Q: What is the target, and where is the site?

A: It is a DUF5640 domain-containing protein from Bacillus. The site is a largely hydrophobic patch of strands and the loops around it.

Q: Here is the target sequence: MRFHKLLLASIFTLVLLAGCSSDSSKVVGEWVDQFGVMTFEFKKDGAYTLDSGYGGNEGTYEVDGKNLTLNFNDQTLKFAYNFNGDKLELKGEGDVQPIVLTKVE

And here is the starting binder, a nanobody: QVQLVESGGGLVQSGDSLRLSCTASGRSISGLSMGWYRQAPGKRRELVADINVYGFTFYADSVKGRFTISRDNTKDTVYLQMNSLKPEDTAVYYCNARDLDTGEEYWGKGTQVTVSS

Here is the predicted structure of the unmutated complex.
């Protein structure tokens, strides 16, 4: 009985640390898309901002090993992500153009 | 080389809904940012809604929560769903497209929307 509880606690701890520290750390920072029309800032606390020439939005983001998810008041957007060299590639659903981000700093 | 043709305008009553369409010919819209602008008589043309190449949407404050822009790249068409229309929404509505690689900008001829009280 006590042995099983320790095992479960260890598993939960490992999963949380592995999921939070790897790709979430790589995403933190300021990124500009391939056309220079969008600037993302992903913050350590899970907040993001997006700025474009027609306005912006802000909210929270999550990274889960396969997907980067943006949450803001009236939308949730889910992207398959891939780190390719110094770029972060985001592919949304449907036939929209994939986003290729380059880190500013 | 790109032509934009708006449709769906008309005369409606306050509180009604209307859906505008803008269909492009001459190229795919998948590489274009698209938007809707409107101009009432004697006023400046103003941005209503924009949808960029990635599908991110932006709205003028006066239409937030009432209007929705969307795109269907397979039909080369952008839409403006206008709900809870008010007399102050009366204007000619213009479709706009921008190629961010070349800097080219395209405009439709407009479609009239008239909202009576």
């Amino acid at each position: 009985m006590r042995f099983h509880k320790l095992l479960l606690a260890s598993i939960f701890t490992l999963v949380l640390l592995a999921g939070c520290s790897s790709d979430s750390s790589k995403v933190v920072g300021e990124w500009v898309d391939q056309f220079g029309v969008m600037t993302f800032e992903f913050k350590k606390d899970g907040a993001y901002t997006l700025d474009s020439g027609y306005g912006g939005n802000e909210g929270t983001y999550e990274v889960d090993g396969k997907n980067l998810t943006l949450n803001f008041n009236d939308q949730t957007l889910k992207f398959a992500y891939n780190f390719n060299g110094d770029k972060l590639e985001l592919k949304g659903e449907g036939d929209v153009q994939p986003i290729v981000l380059t880190k500013v700093e | 080389q790109v032509q934009l043709v708006e449709s769906g305008g008309g005369l409606v009553q306050s509180g009604d809904s209307l859906r505008l369409s803008c269909t492009a010919s001459g190229r795919s819209i998948s590489g274009l940012s698209m938007g809707w602008y409107r101009q009432a008589p004697g006023k400046r043309r103003e941005l209503v809604a924009d949808i960029n190449v990635y599908g991110f949407t932006f709205y003028a404050d006066s239409v937030k929560g009432r209007f929705t822009i969307s795109r269907d790249n397979t039909k080369d068409t952008v839409y403006l769903q206008m709900n809870s229309l008010k007399p102050e929404d009366t204007a000619v509505y213009y479709c706009n497209a921008r190629d961010l690689d070349t800097g080219e900008e395209y405009w439709g001829k407009g479609t009239q929307v008239t909202v009576s009280s």

How do they meet?

A: Numbering runs sequentially along each chain, without an antibody scheme. In the binder's CDR2, Y54 lies between target D33–F35 and Q97–I99, and F56 rests on the strands. Binder L47, D50, F58 and R98 surround the target's own Y54. All structures and outcomes here are computed predictions, untested by experiment. Each step is compared with the baseline, the best design so far.

Q: Before I order S30H with Y54F, do they hurt binding?

A: No, they are predicted to help, and both enter the baseline. In CDR1, S30 has no stable contact, whereas H30 hydrogen-bonds to target D95. Binder V53 and N73 gain hydrogen bonds to the backbone of target Q97 and D95, respectively. F54 keeps the ring's packing but loses the hydrogen bonds to target D33 and Q34. The new loop contacts may outweigh that loss.

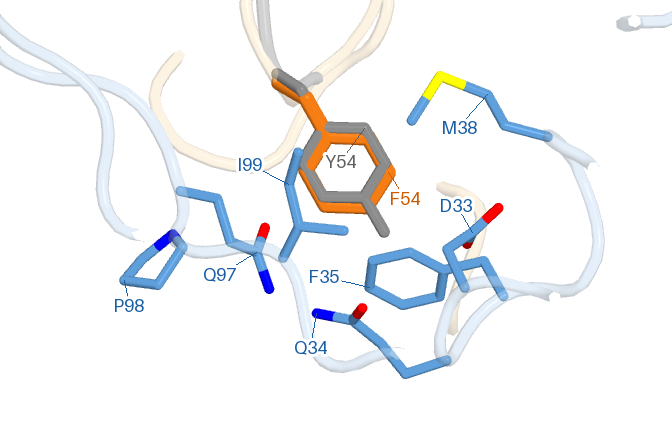
Y54F amid target D33, Q34 and F35, with the old side chain gray, the new orange and the target blue. Only one of the repeated predictions is pictured each time, with dashes for its possible hydrogen bonds; the discussion ignores those that don't recur across predictions.

Q: F54L, G55S and D101S: good idea or bad idea?

A: Bad idea; predicted binding drops sharply, with no reliable placement on the target. In the baseline, binder G55 grazes target V96, and D101 in CDR3 touches target F35. Leucine may fill the F54 ring's space poorly, though any of the three could contribute.

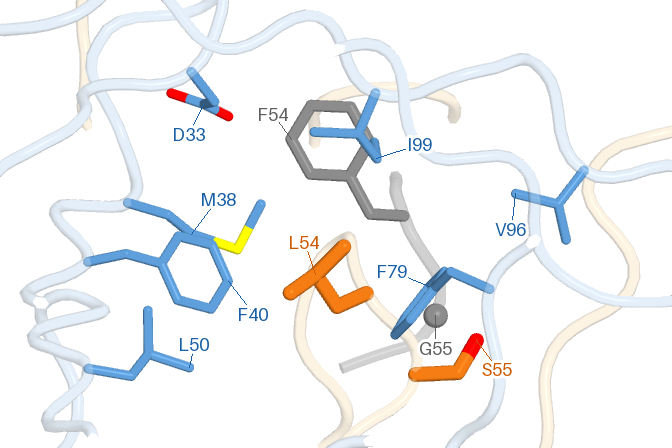
F54L and G55S, with target M38, V96 and I99.

Q: Up, down or flat: how do G31A, V53I and L100I affect binding?

A: Down, in the prediction. I100 keeps target F35 and V37, but A31 and I53 lose touch with target Q97, including the backbone hydrogen bond at 53. Binder H30 also loses its bond to target D95, and binder D72 now sits near that like charge. Added bulk may unsettle this edge.

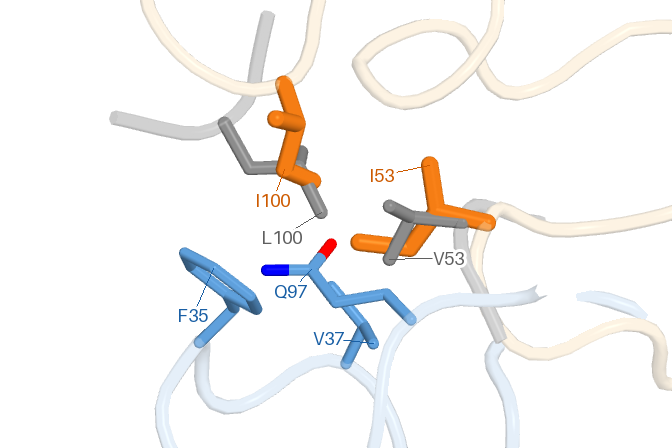
V53I and L100I, with target F35, V37 and Q97.

Q: How is binding affected by H30M, D50S and F58I?

A: Very negatively, as modelled, and no convincing complex forms. Methionine cannot reproduce H30's bond to target D95, serine offers less reach toward target Y54, and isoleucine lacks the flat ring that covers target G55 and G56. Which loss matters most is unclear.

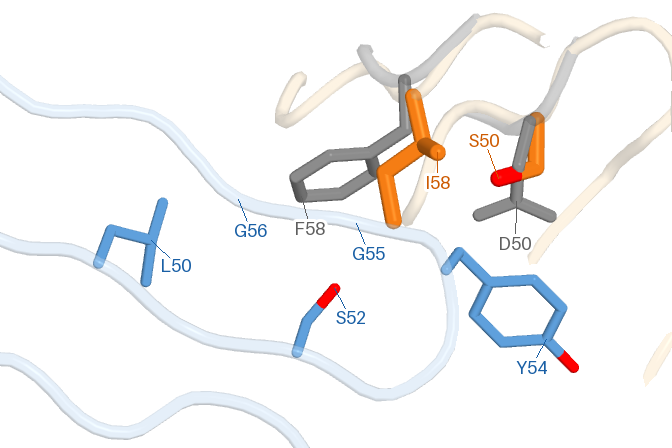
F58I and D50S laid onto the baseline pose, with target Y54, G55 and G56.

Q: Would H30K with F54R hurt binding?

A: Yes, predicted binding suffers badly, and the binder has no dependable position. Lysine could in principle suit target D95, but arginine puts a charge where the ring meets target F35, M38 and I99, probably a poor match.

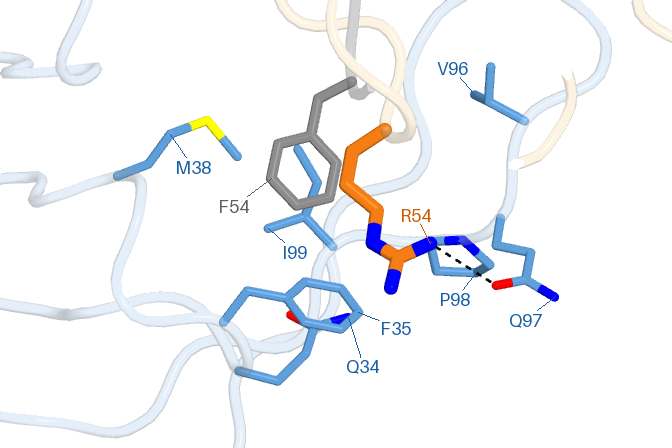
F54R, with target F35, M38 and I99.

Q: Are G31N, V53M and L100Y a good idea or a bad one?

A: Neither, really. Predicted binding holds steady, so the baseline stays. N31 still only brushes target Q97, and M53 keeps the backbone bond to it. Y100 trades target F35 for packing and a hydrogen bond with target Y54, perhaps offsetting the lost bond from binder H30 to target D95.

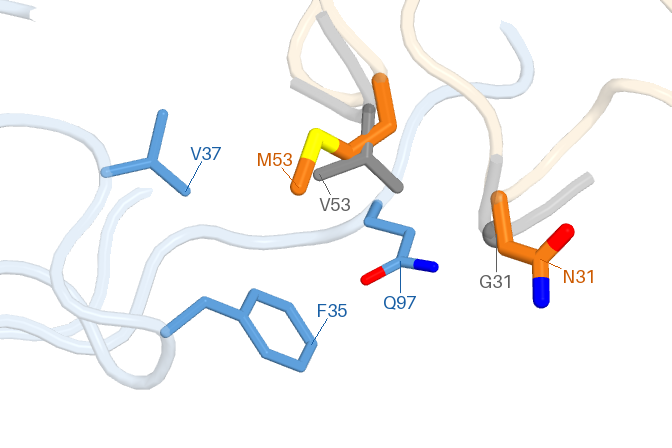
V53M and G31N, with target F35, V37 and Q97.

Q: Up, down or flat for D50L, F56Y and R98L?

A: Far down, by prediction, leaving no trustworthy pose. R98L removes the group that hydrogen-bonds to target Y54, D50L changes another neighbour of that ring, and F56Y brings a hydroxyl to the hydrophobic strands. Each could be costly.

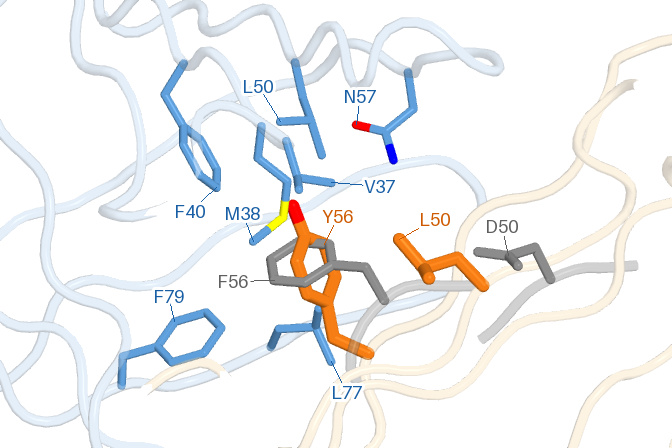
F56Y and D50L, with target M38, F40 and F79.

Q: What do F54Y, L100E and D101E do to binding?

A: They are predicted to improve it, and this becomes the baseline, with H30 retained. Binder Y54 regains its hydrogen bonds to target D33 and Q34. Like their predecessors, both glutamates lie against target F35, with E100 also on V37. The restored hydroxyl plausibly helps, but its share is not isolated.

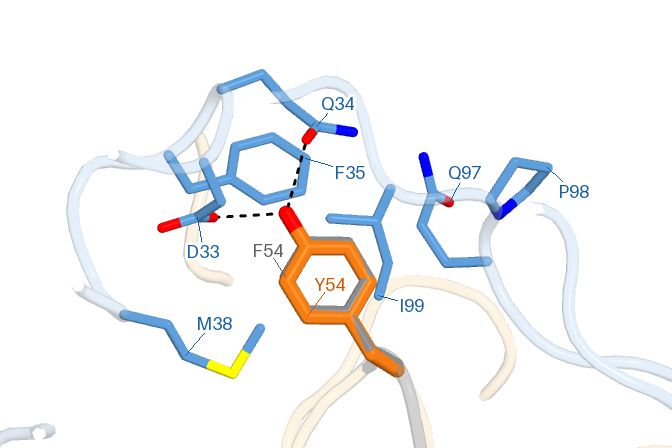
F54Y, with target D33, Q34 and F35.

Q: Before I order N52R with Y54R, does binding suffer?

A: Yes, severely in the prediction, with no credible docking. Binder N52 only skims target M38, so arginine may crowd that spot, while Y54R removes the ring between the target loops.

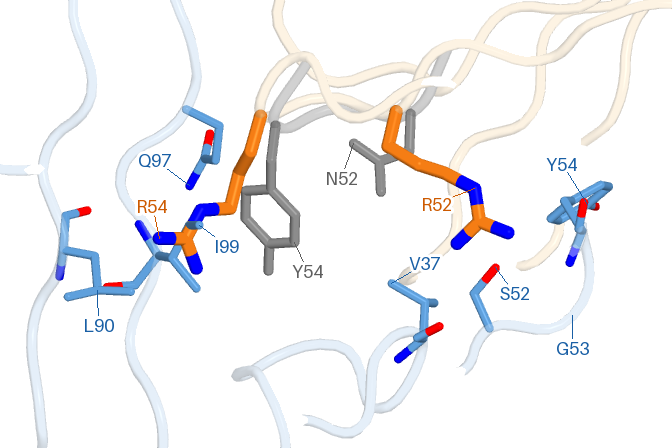
Y54R and N52R laid onto the baseline pose, with target V37, Q97 and I99.

Q: D50L with Y54L: good idea or bad?

A: Bad; expected binding falls steeply, and the pose is unresolved. Leucine at 54 offers neither a ring nor hydrogen bonds to target D33 and Q34. Removing the acid beside target Y54 may add to the cost.

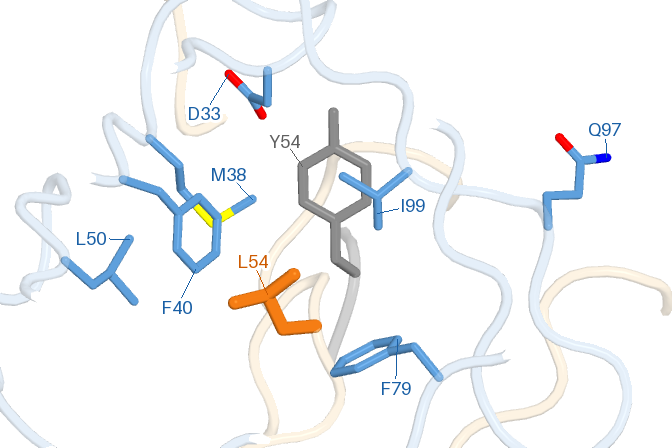
Y54L, with target D33, M38 and I99.

Q: Up, down or flat with F56Y, F58Y and R98M?

A: Sharply down, as computed, without a reliable complex. Both rings gain hydroxyls that may be hard to bury, and methionine cannot replace binder R98's hydrogen bond to target Y54.

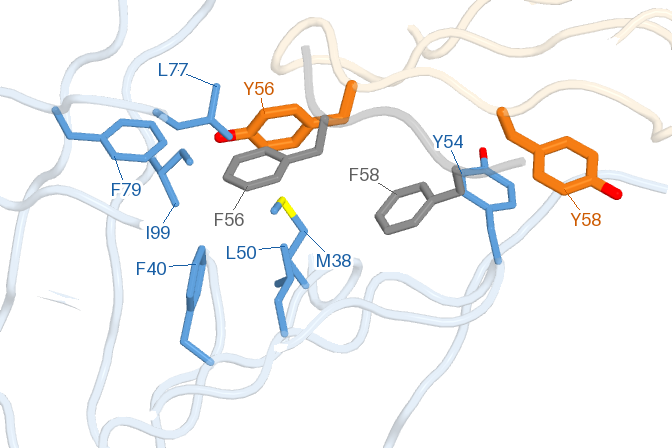
F56Y and F58Y, with target F40, L50 and Y54.

Q: How does binding respond to H30K, Y54L and F56Y?

A: Very poorly, in the prediction, and no clear arrangement emerges. The partner of target D95 changes along with two closely packed rings. R98 is intact here, so the harm plausibly comes from those rings.

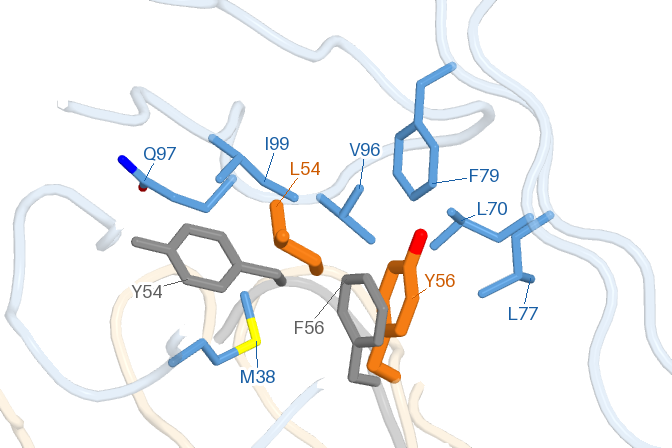
Y54L and F56Y laid onto the baseline pose, with target M38, F79 and I99.

Q: Do D50N, Y54K and E101D hurt binding?

A: Yes, predicted binding suffers greatly, and placement is uncertain. The mutations at 50 and 101, beside target Y54 and F35, are chemically mild, so replacing the binder's packed tyrosine with charged lysine is the likeliest cause.

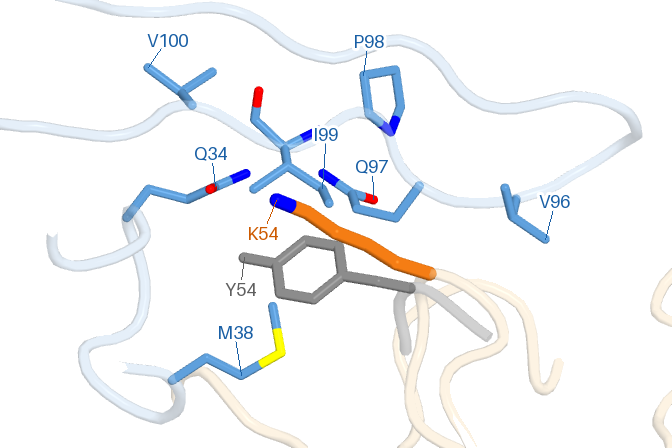
Y54K laid onto the baseline pose, with target Q34, M38 and P98.

Q: H30S, V53L and E100F: good idea or bad?

A: Bad; modelled binding drops. S30 loses target D95, L53 loses target Q97, and F100 trades target F35 for Y54. The binder's Y54 also stops packing against target Q34 and F35, suggesting a looser fit to both loops.

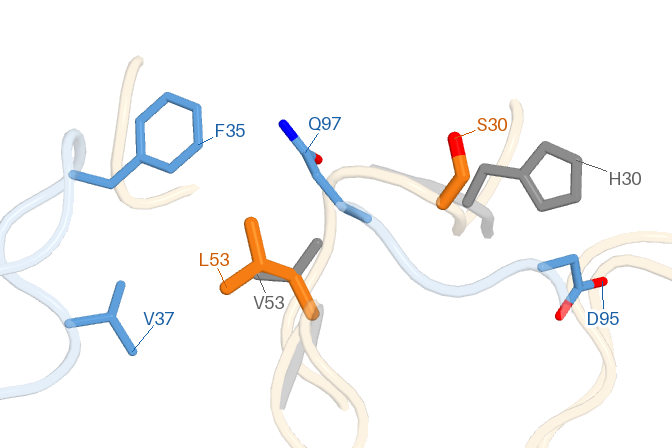
V53L and H30S, with target F35, D95 and Q97.

Q: Up, down or flat for Y54F, F56I and R98K?

A: Down, as predicted. I56 keeps target M38 and L50 but no longer reaches F40, L70, L77, F79 or I99, probably leaving the patch underfilled. F54 and K98 lose their predecessors' hydrogen bonds, although binder E100 gains one to target Y54.

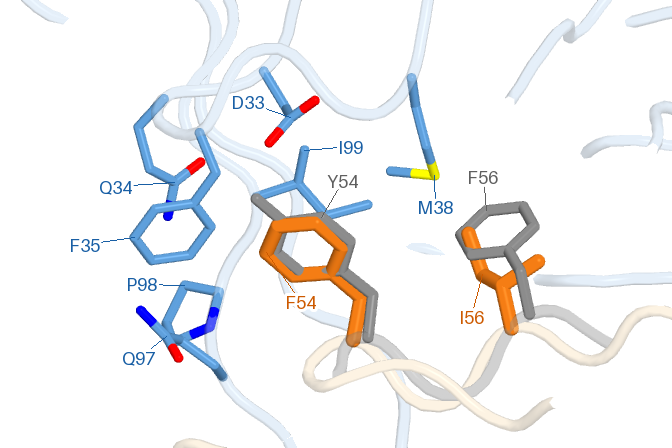
Y54F and F56I, with target D33, M38 and I99.

Q: How is binding affected by H30S, V53L and E100M?

A: Negatively, as modelled. Again S30 loses target D95 and L53 loses target Q97, while M100 keeps only target V37. A decline with either replacement at 100 points toward the shared pair, though both variants also give up the glutamate.

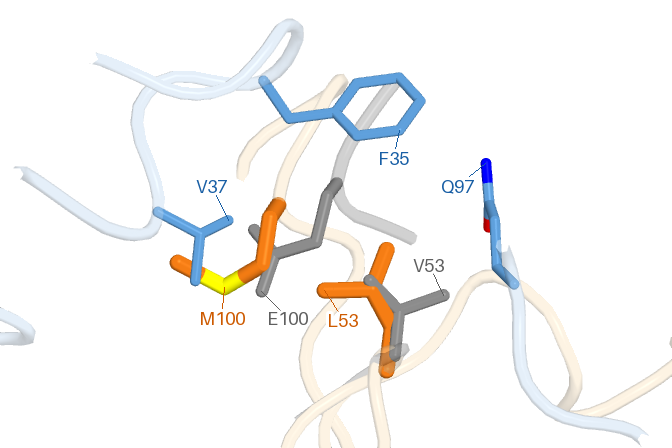
V53L and E100M, with target F35, V37 and Q97.

Q: Before I order N52M, F56L and F58L, do they hurt?

A: Yes, predicted binding weakens greatly. M52 settles against target M38, but L56 loses target L50, L70 and I99, and L58 exchanges target L50 and S52 for N57. Binder L47 and D50 also leave target Y54. Leucines seem unable to cover what the rings do.

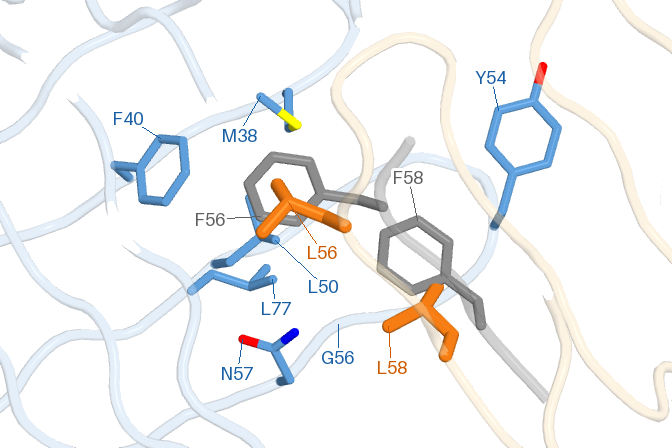
F56L and F58L, with target F40, L50 and Y54.

Q: Is D50N with E101F a good idea or a bad one?

A: A bad one; computed binding drops. N50 still touches target Y54, and F101 target F35. The cost may be indirect, since binder R98 lets go of target Y54 and binder N73 loses its bond to target D95.

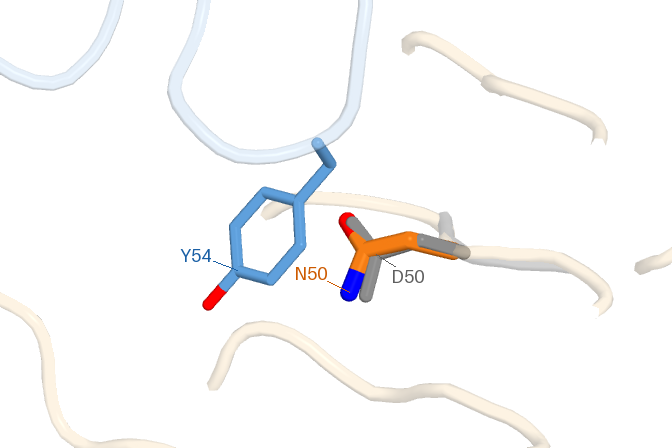
D50N, with target Y54.

Q: Up, down or flat with Y54F, R98D and E100R?

A: Far down, in the prediction. F54 keeps its packing without the hydrogen bonds, R100 keeps target F35 and V37, and D98 loses target Y54. An earlier baseline accommodates F54, so the charge reversals are likelier causes, though contacts alone hardly explain so large a fall.

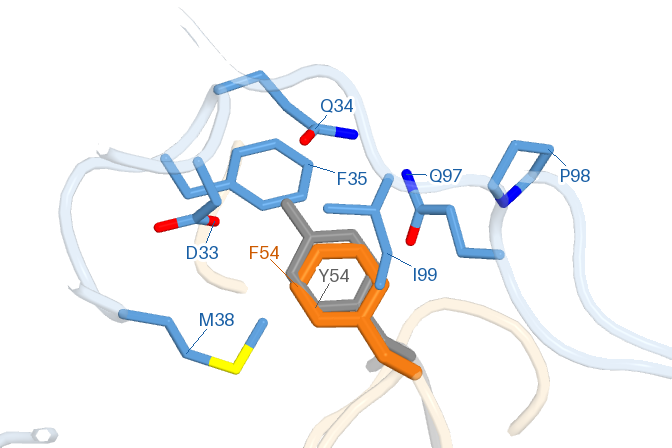
Y54F, with target D33, Q34 and P98.

Q: Which design comes out best?

A: The one carrying S30H, L100E and D101E, with tyrosine back at 54. Its predicted binding is far better than the start's, with moderate confidence in the interface. Its sequence is: QVQLVESGGGLVQSGDSLRLSCTASGRSIHGLSMGWYRQAPGKRRELVADINVYGFTFYADSVKGRFTISRDNTKDTVYLQMNSLKPEDTAVYYCNARDEETGEEYWGKGTQVTVSS

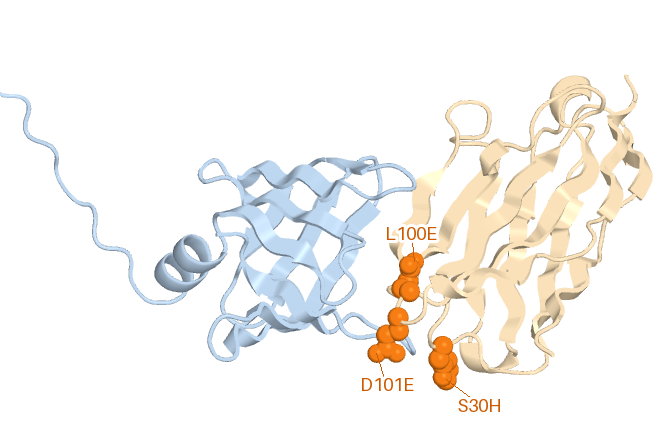
The final complex, with the target pale blue, the binder pale orange and side chains that differ from the start as orange spheres.

Q: What does this target want from a binder?

A: The predictions favor an aromatic CDR2: tyrosine or phenylalanine at 54, with tyrosine adding hydrogen bonds, and phenylalanines at 56 and 58 to cover the strands. Around that core they favor binder H30 for target D95, V53 for target Q97, D50 and R98 for target Y54, and glutamates at 100 and 101 against target F35.

They disfavor designs with leucine or a positive charge at 54, tyrosine or aliphatic side chains at 56 or 58, or replacements for D50 or R98. Every step combines mutations, so these preferences for single positions remain inferences.